# Designing a Nanobody against Bacterial Shikimate Kinase

The target is shikimate kinase from bacteria, an enzyme on the route to aromatic amino acids. The binder is a nanobody, a single antibody domain that makes contact mainly through three loops, CDR1 to CDR3. Every structure and every ranking below was computed; no binding has been measured.

Target sequence: MTRIVIYGNSGSGKTTLAHSYAAKLKLKYLDLDTITWDAPGVRKKTSESIAALDSFIANHDHWVIEGCYGSIILEAAKSAQELIFLNPGIQTCLENCKARPWEPHKYDSKESQDKNLEMLLNWVTQYETREDEFSLKTHRAIFDSFTGKKVELKTRLEMQNKAGSM

Starting nanobody: EVQLVESGGGLVQAGGSLRLSCAASGSIANYDVVGWYRQAPGKQRVVVASISSDGSTYYSNSVKGRFTISRDNAKNTVYLQMNSLKPEDTAVYYCWLMPRAEIFYWGQGTQVTVSS

This is the structural model for those sequences.
């Protein structure tokens, strides 16, 4: 069984690495954003998101799950064989967010994406000073408490090497 | 889809207090993070304070100890209590929320002017 959890700050490269794993190892991919929201963008209760997570895990033997939601990551980690923490630093996360291409699945227009970018960059800089489930503090605690196979990747090169070694 | 309306701004002397309110059209209990940012003329927007669904708060260093954020989920309202106001707190204050990770909505803003 191949069951991988990838997590970190916005802009840390989670989606890129998770897609690479899913394609190369033929894993079922889950973006935690897809189970945390109801249309029209209403956040589900954590218990409802956990139930959706549990259903995904029950229906698939081989998967990669990625996200930033500490409470949901901690639950997914209970079923994971490997935990991958992407922590390339604030500056790298900022650069990655600025370099994102047009994302029509998230935004109504490029103008909307550009306006949202200013708030997103501010959000990314709070990672090391926040204390909620999106914070470095929470992500570090999850990493430290995990007893299985785990790795913290701190540079773009480490992430590229990890993707190439699968 | 979510509408946010700020109120409570105005002119106040340095050392004074104001309480800002933000009324949301949808339930704020369902959002991971709600908060306030401000923009002074010719300056970049800066986050002032936020409160997460688990009750955790964040304050920028410039306001920590002077400002208090709170939420009343039953009234769908976010508050910012601003004490010991300084002229450098003069800005338009905007309520914001994150209804989906990395996606932000904000209101029209309310002017706060602190005279020396």
């Amino acid at each position: 069984m191949t069951r991988i959890v990838i997590y970190g700050n916005s802009g840390s490269g989670k989606t890129t690495l998770a897609h690479s794993y899913a394609a190369k190892l033929k894993l079922k991919y889950l973006d935690l954003d897809t189970i945390t929201w109801d249309a029209p963008g209403v956040r589900k209760k954590t218990s409802e998101s956990i139930a959706a997570l549990d259903s995904f895990i029950a229906n698939h033997d081989h998967w990669v799950i990625e996200g930033c939601y500490g409470s949901i990551i901690l639950e997914a980690a209970k079923s994971a064989q490997e935990l991958i923490f992407l922590n390339p630093g604030i500056q790298t996360c900022l650069e990655n967010c600025k370099a994102r291409p047009w994302e029509p699945h998230k935004y109504d227009s490029k103008e909307s994406q550009d306006k949202n970018l200013e708030m997103l960059l501010n959000w990314v800089t709070q990672y090391e000073t926040r204390e909620d489930e999106f914070s470095l503090k929470t992500h570090r605690a999850i990493f430290d408490s995990f007893t299985g196979k785990k790795v913290e990747l701190k540079t773009r090169l480490e992430m590229q090497n990890k993707a190439g070694s699968m | 889809e979510v509408q946010l309306v700020e109120s409570g701004g105005g002119l106040v002397q340095a050392g004074g207090s104001l309480r800002l309110s933000c009324a949301a059209s949808g339930s704020i209990a369902n959002y991971d993070v709600v908060g306030w940012y401000r923009q002074a003329p010719g300056k970049q927007r800066v986050v002032v304070a936020s409160i997460s669904s688990d009750g955790s708060t964040y304050y920028s260093n410039s306001v920590k100890g002077r400002f208090t954020i709170s939420r009343d989920n039953a009234k769908n309202t976010v508050y910012l209590q601003m004490n010991s106001l300084k002229p450098e707190d003069t800005a338009v204050y905007y309520c914001w929320l994150m209804p989906r990770a990395e996606i932000f909505y904000w209101g029209q803003g309310t002017q706060v002017t602190v005279s020396s």

Numbering runs sequentially along each chain and follows no antibody scheme.

The site on the target combines helices and loops. Aromatic residues (Trp37, Tyr69, Tyr107, Trp123, Phe134) lie among basic ones (Arg43, Lys44, Lys45, Arg100, Lys106) and acidic ones (Glu118, Glu131, Asp132). Each trial changed one or two nanobody residues in the best design so far, called the incumbent.

## Trial 1: Y58H and R100Y

Y58H in CDR2 and R100Y in CDR3 were tried together, and the pair ranked level with the incumbent, which stayed. The nanobody's Tyr58 had packed on the target's Gln126; His58 instead hydrogen-bonded to the backbone of Thr129 and packed on Thr129 and Arg130. At position 100, Arg and Tyr both packed on the target's Trp37. The new contacts may have been offset by the loss of packing between the nanobody's Val47 and the target's Asn122.

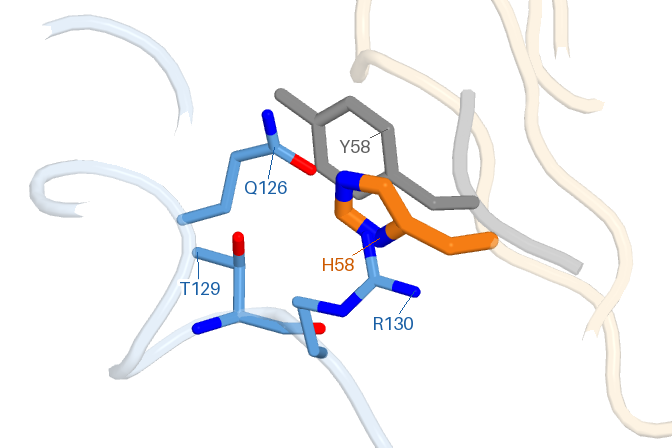
Y58H, with the old side chain in gray, the new one in orange and the target's Gln126, Thr129 and Arg130 in blue. Each close-up shows one of several predicted models, with close polar atoms joined by dashes; the text goes by what most predictions agree on, which may be fewer bonds.

## Trial 2: S52A and I103V

S52A in CDR2 came with I103V in CDR3. The pair was predicted to bind worse, so the incumbent stayed. Ser52 had hydrogen-bonded to the target's Asp132, whereas Ala52 made only slight contact with it. Val103 still packed on the target's Tyr107, as Ile103 had. Losing a polar partner for Asp132 is a plausible cause, but the two changes were not separated.

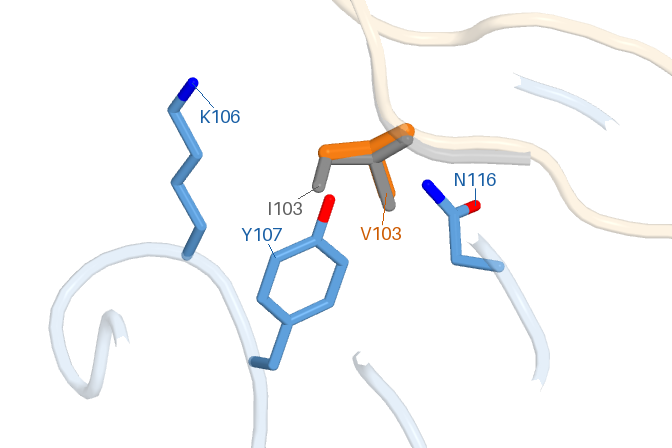
I103V beside the target's Lys106, Tyr107 and Asn116.

## Trial 3: R100L and I103E

Two CDR3 changes, R100L and I103E, were combined, and the calculation disfavored them. The incumbent was kept. Leu100 packed on the target's Trp37 and Pro40, so contact there was not lost. Glu103, however, had only light contact with Lys106, Tyr107 and Asn116, where Ile103 had packed on Tyr107. A charged side chain probably suits that aromatic neighbor less well than a greasy one, though Leu100 may share the blame.

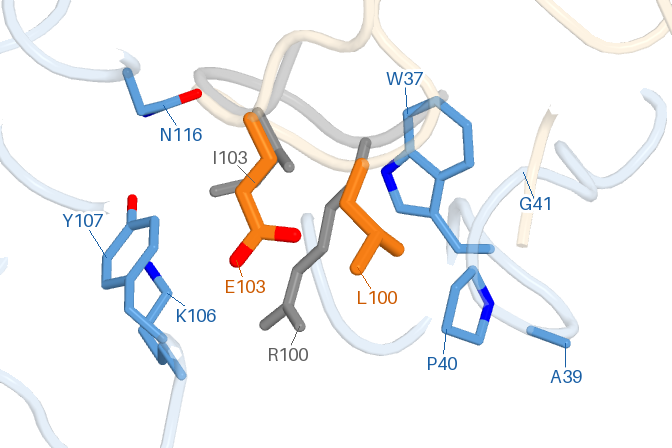
R100L and I103E, with the target's Trp37, Pro40, Gly41, Lys106 and Tyr107 among the residues drawn.

## Trial 4: R100W

R100W, made alone, ranked lower than the incumbent and was not carried forward. Arg100 had packed on the target's Trp37; Trp100 packed on Ala39 and Pro40 instead. The large, rigid ring may have fitted poorly beside Trp37, but the contacts alone do not settle the matter.

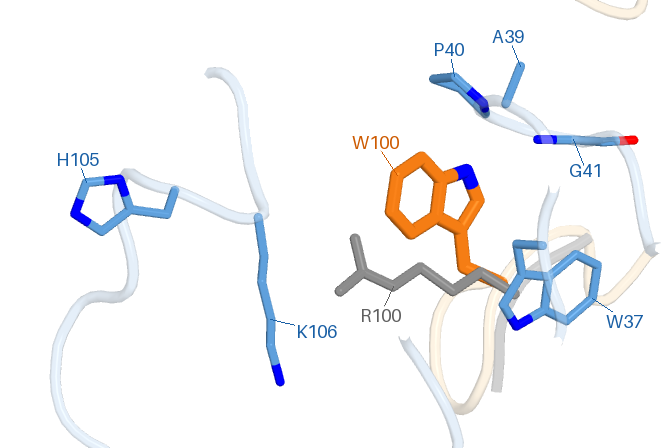
R100W near the target's Trp37, Ala39, Pro40 and Gly41.

## Trial 5: R100G

With R100G, the design was expected to be a weaker binder, and the incumbent stood. Gly100 only grazed the target's Trp37. The likely reason is simple: glycine has no side chain with which to cover that ring.

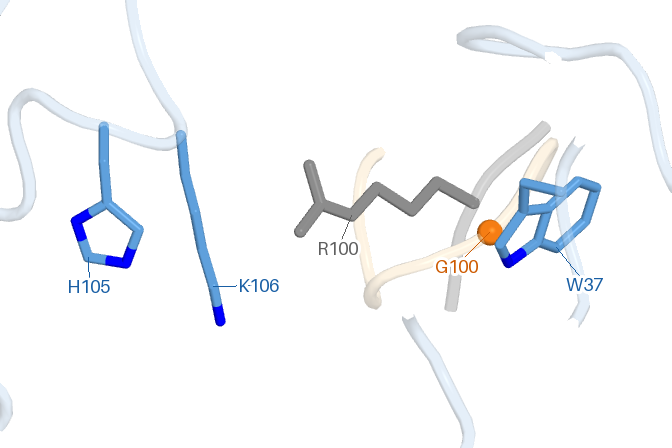
R100G near the target's Trp37, His105 and Lys106.

## Trial 6: R100D

R100D ranked far worse, leaving the incumbent in place. The model could not place Asp100 with confidence, so its contacts cannot be compared with Arg100's packing on the target's Trp37. Asp is shorter than Arg and carries the opposite charge, and either difference could have hurt.

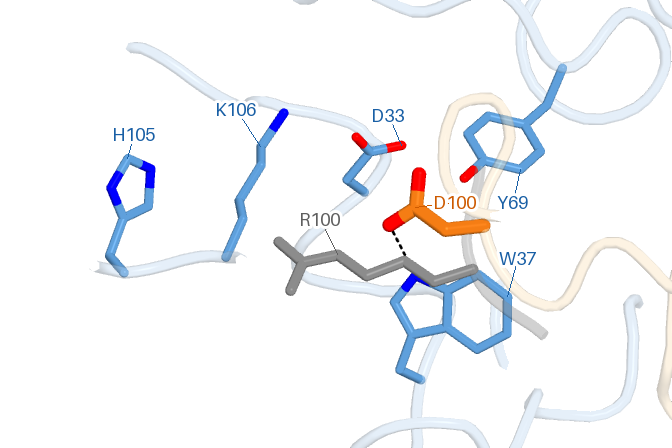
R100D near the target's Asp33, Trp37, Tyr69, His105 and Lys106.

## Trial 7: F104P

F104P, also in CDR3, was strongly disfavored by the calculation, and the incumbent remained. Phe104 had packed on the target's Met119, Leu120 and Trp123, while its backbone hydrogen-bonded to Asn116. Pro104 had no reliable placement. Proline lacks the aromatic ring and stiffens the backbone, so both kinds of contact were probably at risk.

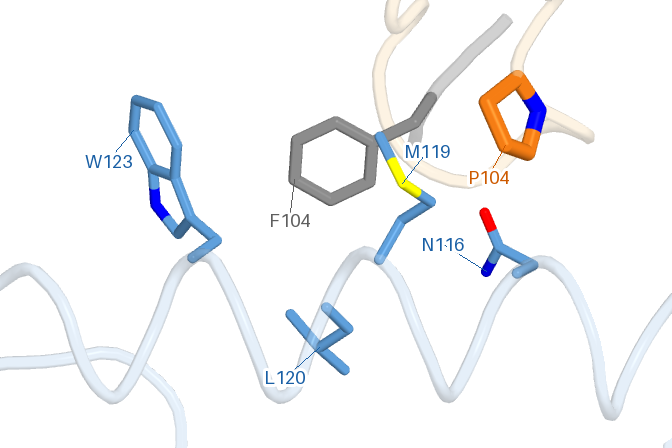
F104P near the target's Asn116, Met119, Leu120 and Trp123.

## Trial 8: N30H

N30H in CDR1 made almost no difference to the predicted ranking, and the incumbent was retained. Asn30 had packed on the target's Val42 and shared a backbone-to-backbone hydrogen bond with Arg43. His30 touched both only lightly. Elsewhere, the backbone of the nanobody's Ala101 gained a hydrogen bond to the target's Tyr69, which may have made up for the loss.

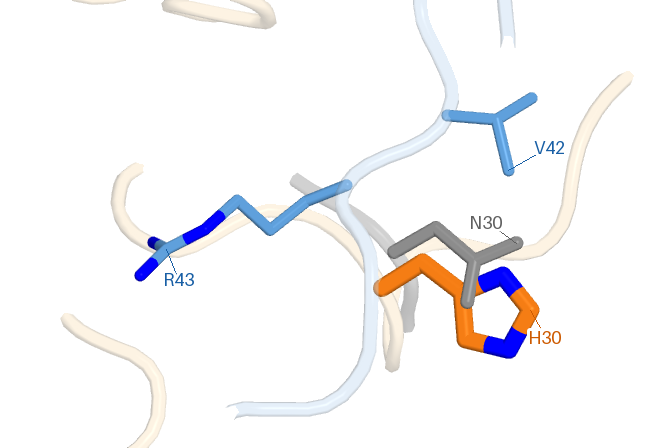
N30H near the target's Val42 and Arg43.

## Trial 9: V33L and M98V

V33L in CDR1 and M98V in CDR3 were tried together, and the design was predicted to bind much worse. The incumbent stayed. Val33 and Met98 had both packed on the target's Trp123 and Phe134; neither replacement could be placed confidently. Changing the sizes of two side chains that share this aromatic patch may have upset the fit, but the trial cannot say which change mattered more.

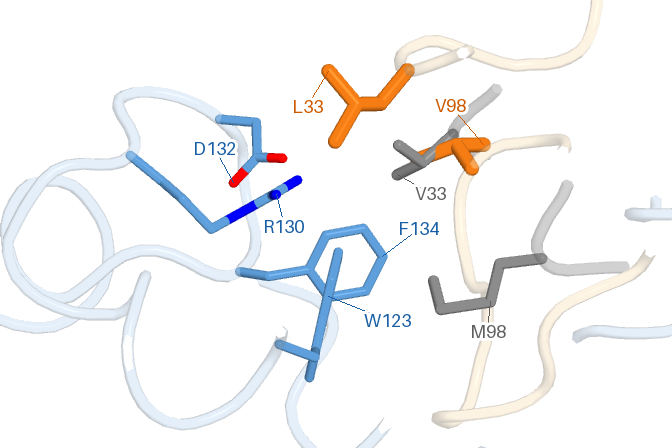
V33L and M98V near the target's Trp123, Arg130, Asp132 and Phe134.

## Trial 10: S53R

S53R in CDR2 was favored by the calculation and became the new incumbent. Ser53 had made no steady contact with the target. Arg53 hydrogen-bonded to the target's Thr46, even though it lay close to the like-charged Arg43. A longer polar side chain could plausibly reach a partner that serine could not, at a tolerable cost in repulsion.

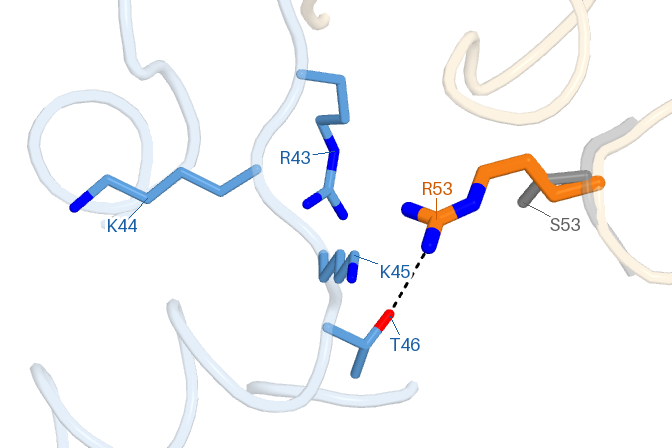
S53R near the target's Arg43, Lys44, Lys45 and Thr46.

## Trial 11: V33I

V33I, tested in the Arg53 design, ranked worse, so that design remained the incumbent. Ile33 gained contact, packing on the target's Asp132 and Phe134 as well as Trp123. Meanwhile, the nanobody's Ser52 lost its hydrogen bonds to Arg130 and Asp132. The bulkier side chain may have displaced that polar contact.

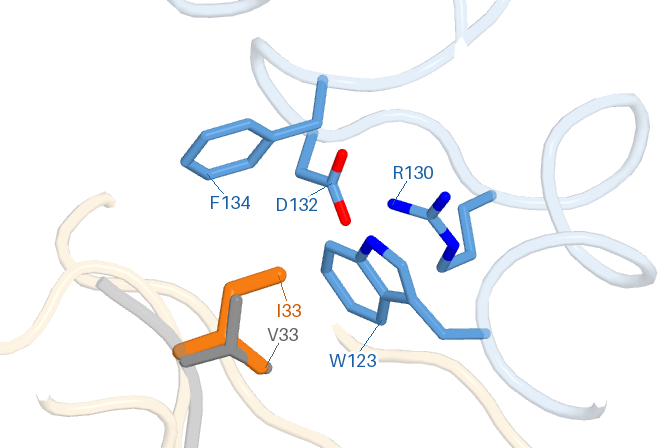
V33I near the target's Trp123, Arg130, Asp132 and Phe134.

## Trial 12: V33T

V33T was expected to give a weaker binder, and the incumbent held. Thr33 still packed on the target's Trp123, and some CDR1 and CDR2 contacts with Val42 and Arg43 were even gained. The contacts therefore do not explain the drop clearly; a polar hydroxyl may simply be less at home than Val's methyl group beside aromatic rings.

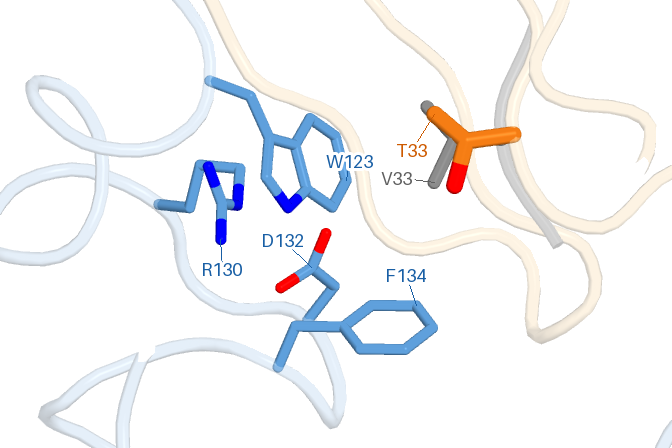
V33T near the target's Trp123, Arg130, Asp132 and Phe134.

## Trial 13: E102T

E102T in CDR3 ranked below the incumbent and was dropped. Glu102 had formed salt bridges with the target's Arg100 and Lys106 and a hydrogen bond to Ser10. Thr102 kept the backbone hydrogen bond to Asn116 and the packing on Leu120, but none of those polar side-chain contacts. Loss of the negative charge facing two basic residues is the likely reason.

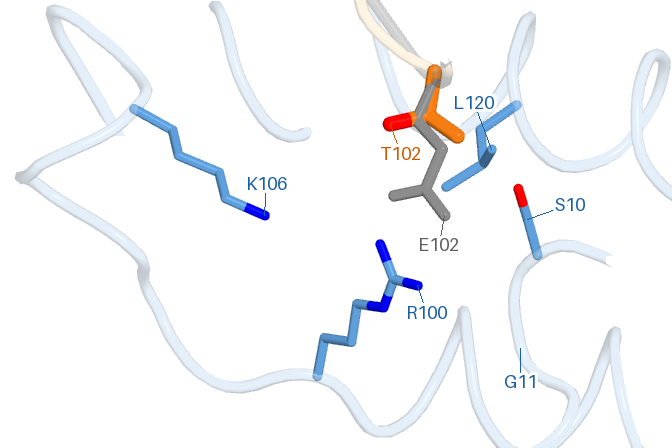
E102T near the target's Ser10, Gly11, Arg100, Lys106 and Leu120.

## Trial 14: R53S and S56I

R53S reversed the change adopted in trial 10 and was paired with S56I, also in CDR2. The pair was predicted to bind worse, and the incumbent was kept. Ser53 again lacked a steady partner, losing the hydrogen bond to the target's Thr46. Ile56 packed on Glu131 and Asp132, which Ser56 had only brushed. The loss of Arg53 fits the result of trial 10, though Ile56's own effect stays unknown.

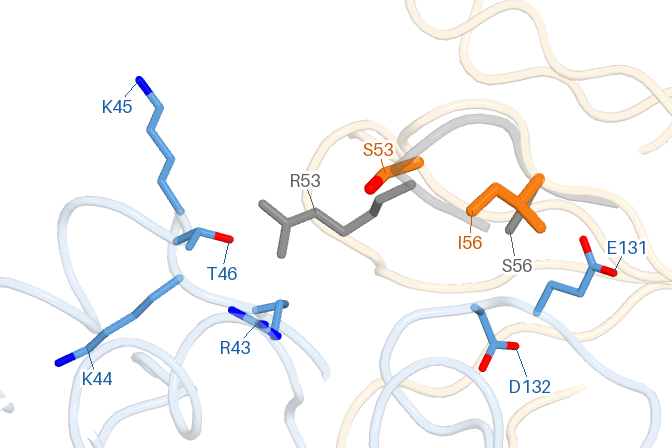
R53S and S56I near the target's Arg43, Thr46, Glu131 and Asp132.

## Trial 15: P99M

P99M in CDR3 ranked better and became the incumbent. Pro99 had packed on the target's Gly41; Met99 packed on both Gly41 and Trp37. A longer, flexible, greasy side chain probably covered more of this surface. The nanobody's Ser52 lost its contacts with Arg130 and Asp132, yet the prediction still improved.

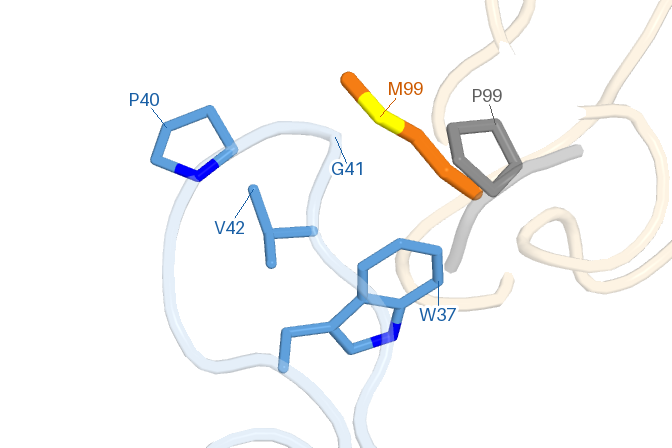
P99M near the target's Trp37, Pro40, Gly41 and Val42.

## Trial 16: D32A and S56T

D32A in CDR1 was joined by S56T in CDR2, and the pair was predicted to bind better, replacing the incumbent. Asp32 had formed a salt bridge with the target's Arg43 and a hydrogen bond to Tyr69. Ala32 gave these up, packing on Trp37 and Arg43 and sharing a backbone-to-backbone hydrogen bond with Gly41. Thr56 packed on Glu131 and Asp132, while Ser56 had packed on Asp132 alone. Small, uncharged Ala32 may have let CDR1 settle against the target, but the credit cannot be divided between the changes.

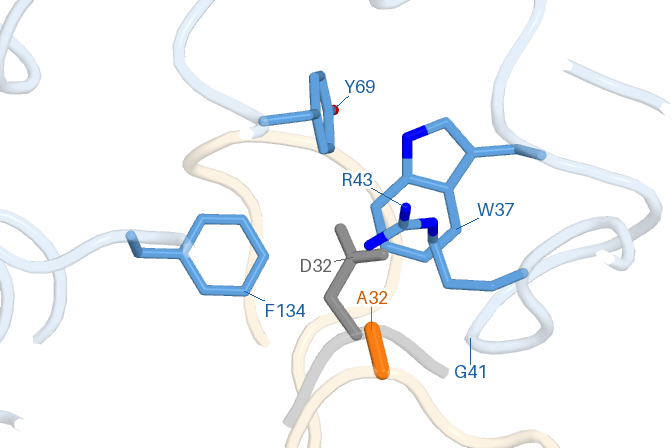
D32A near the target's Trp37, Gly41, Arg43, Tyr69 and Phe134.

## The final design

The last incumbent was the best design overall, and it ranked far better than the start in the calculation. It carries D32A, S53R, S56T and P99M.

Final nanobody: EVQLVESGGGLVQAGGSLRLSCAASGSIANYAVVGWYRQAPGKQRVVVASISRDGTTYYSNSVKGRFTISRDNAKNTVYLQMNSLKPEDTAVYYCWLMMRAEIFYWGQGTQVTVSS

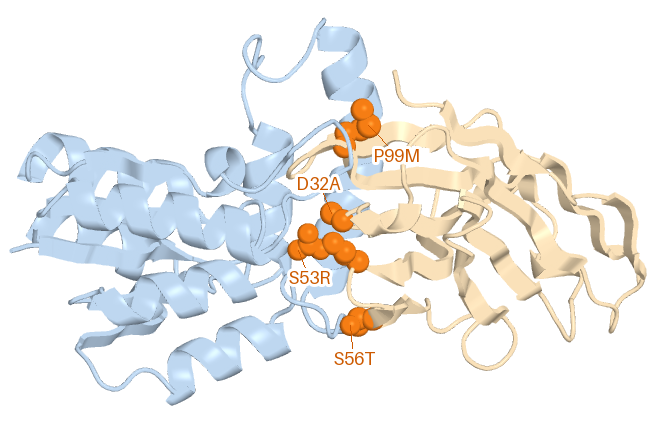
The whole final complex, with the target in pale blue, the nanobody in pale orange and the side chains that differ from the start as orange spheres.

## What this target wants from a binder

The predictions favor a CDR3 that does most of the gripping. Position 104 wants Phe, packed among the target's Met119, Leu120 and Trp123; Pro was very costly there. Position 102 wants an acidic side chain facing Arg100 and Lys106. Position 99 gains from a long, greasy residue such as Met near Trp37 and Gly41. At position 100, Arg is the safest choice beside Trp37: Trp, Gly and especially Asp ranked lower, while Tyr held level when paired with Y58H. Ile103 is best kept against Tyr107, though its replacements were tested only alongside other changes.

In CDR1, position 33 favors Val near Trp123: Ile and Thr each ranked lower, and Leu did so when paired with M98V. Position 30 seems forgiving, since His changed little.

In CDR2, Arg53 is favored for its reach to Thr46, despite the basic neighborhood. Ala32 and Thr56 are favored as a pair, with their separate effects unknown. Ser52 offers hydrogen bonds to Arg130 and Asp132, but the evidence for it is mixed. What the predictions most warn against is removing the charge at 102, shrinking or reversing the side chain at 100, and altering the close fit at 33 and 104.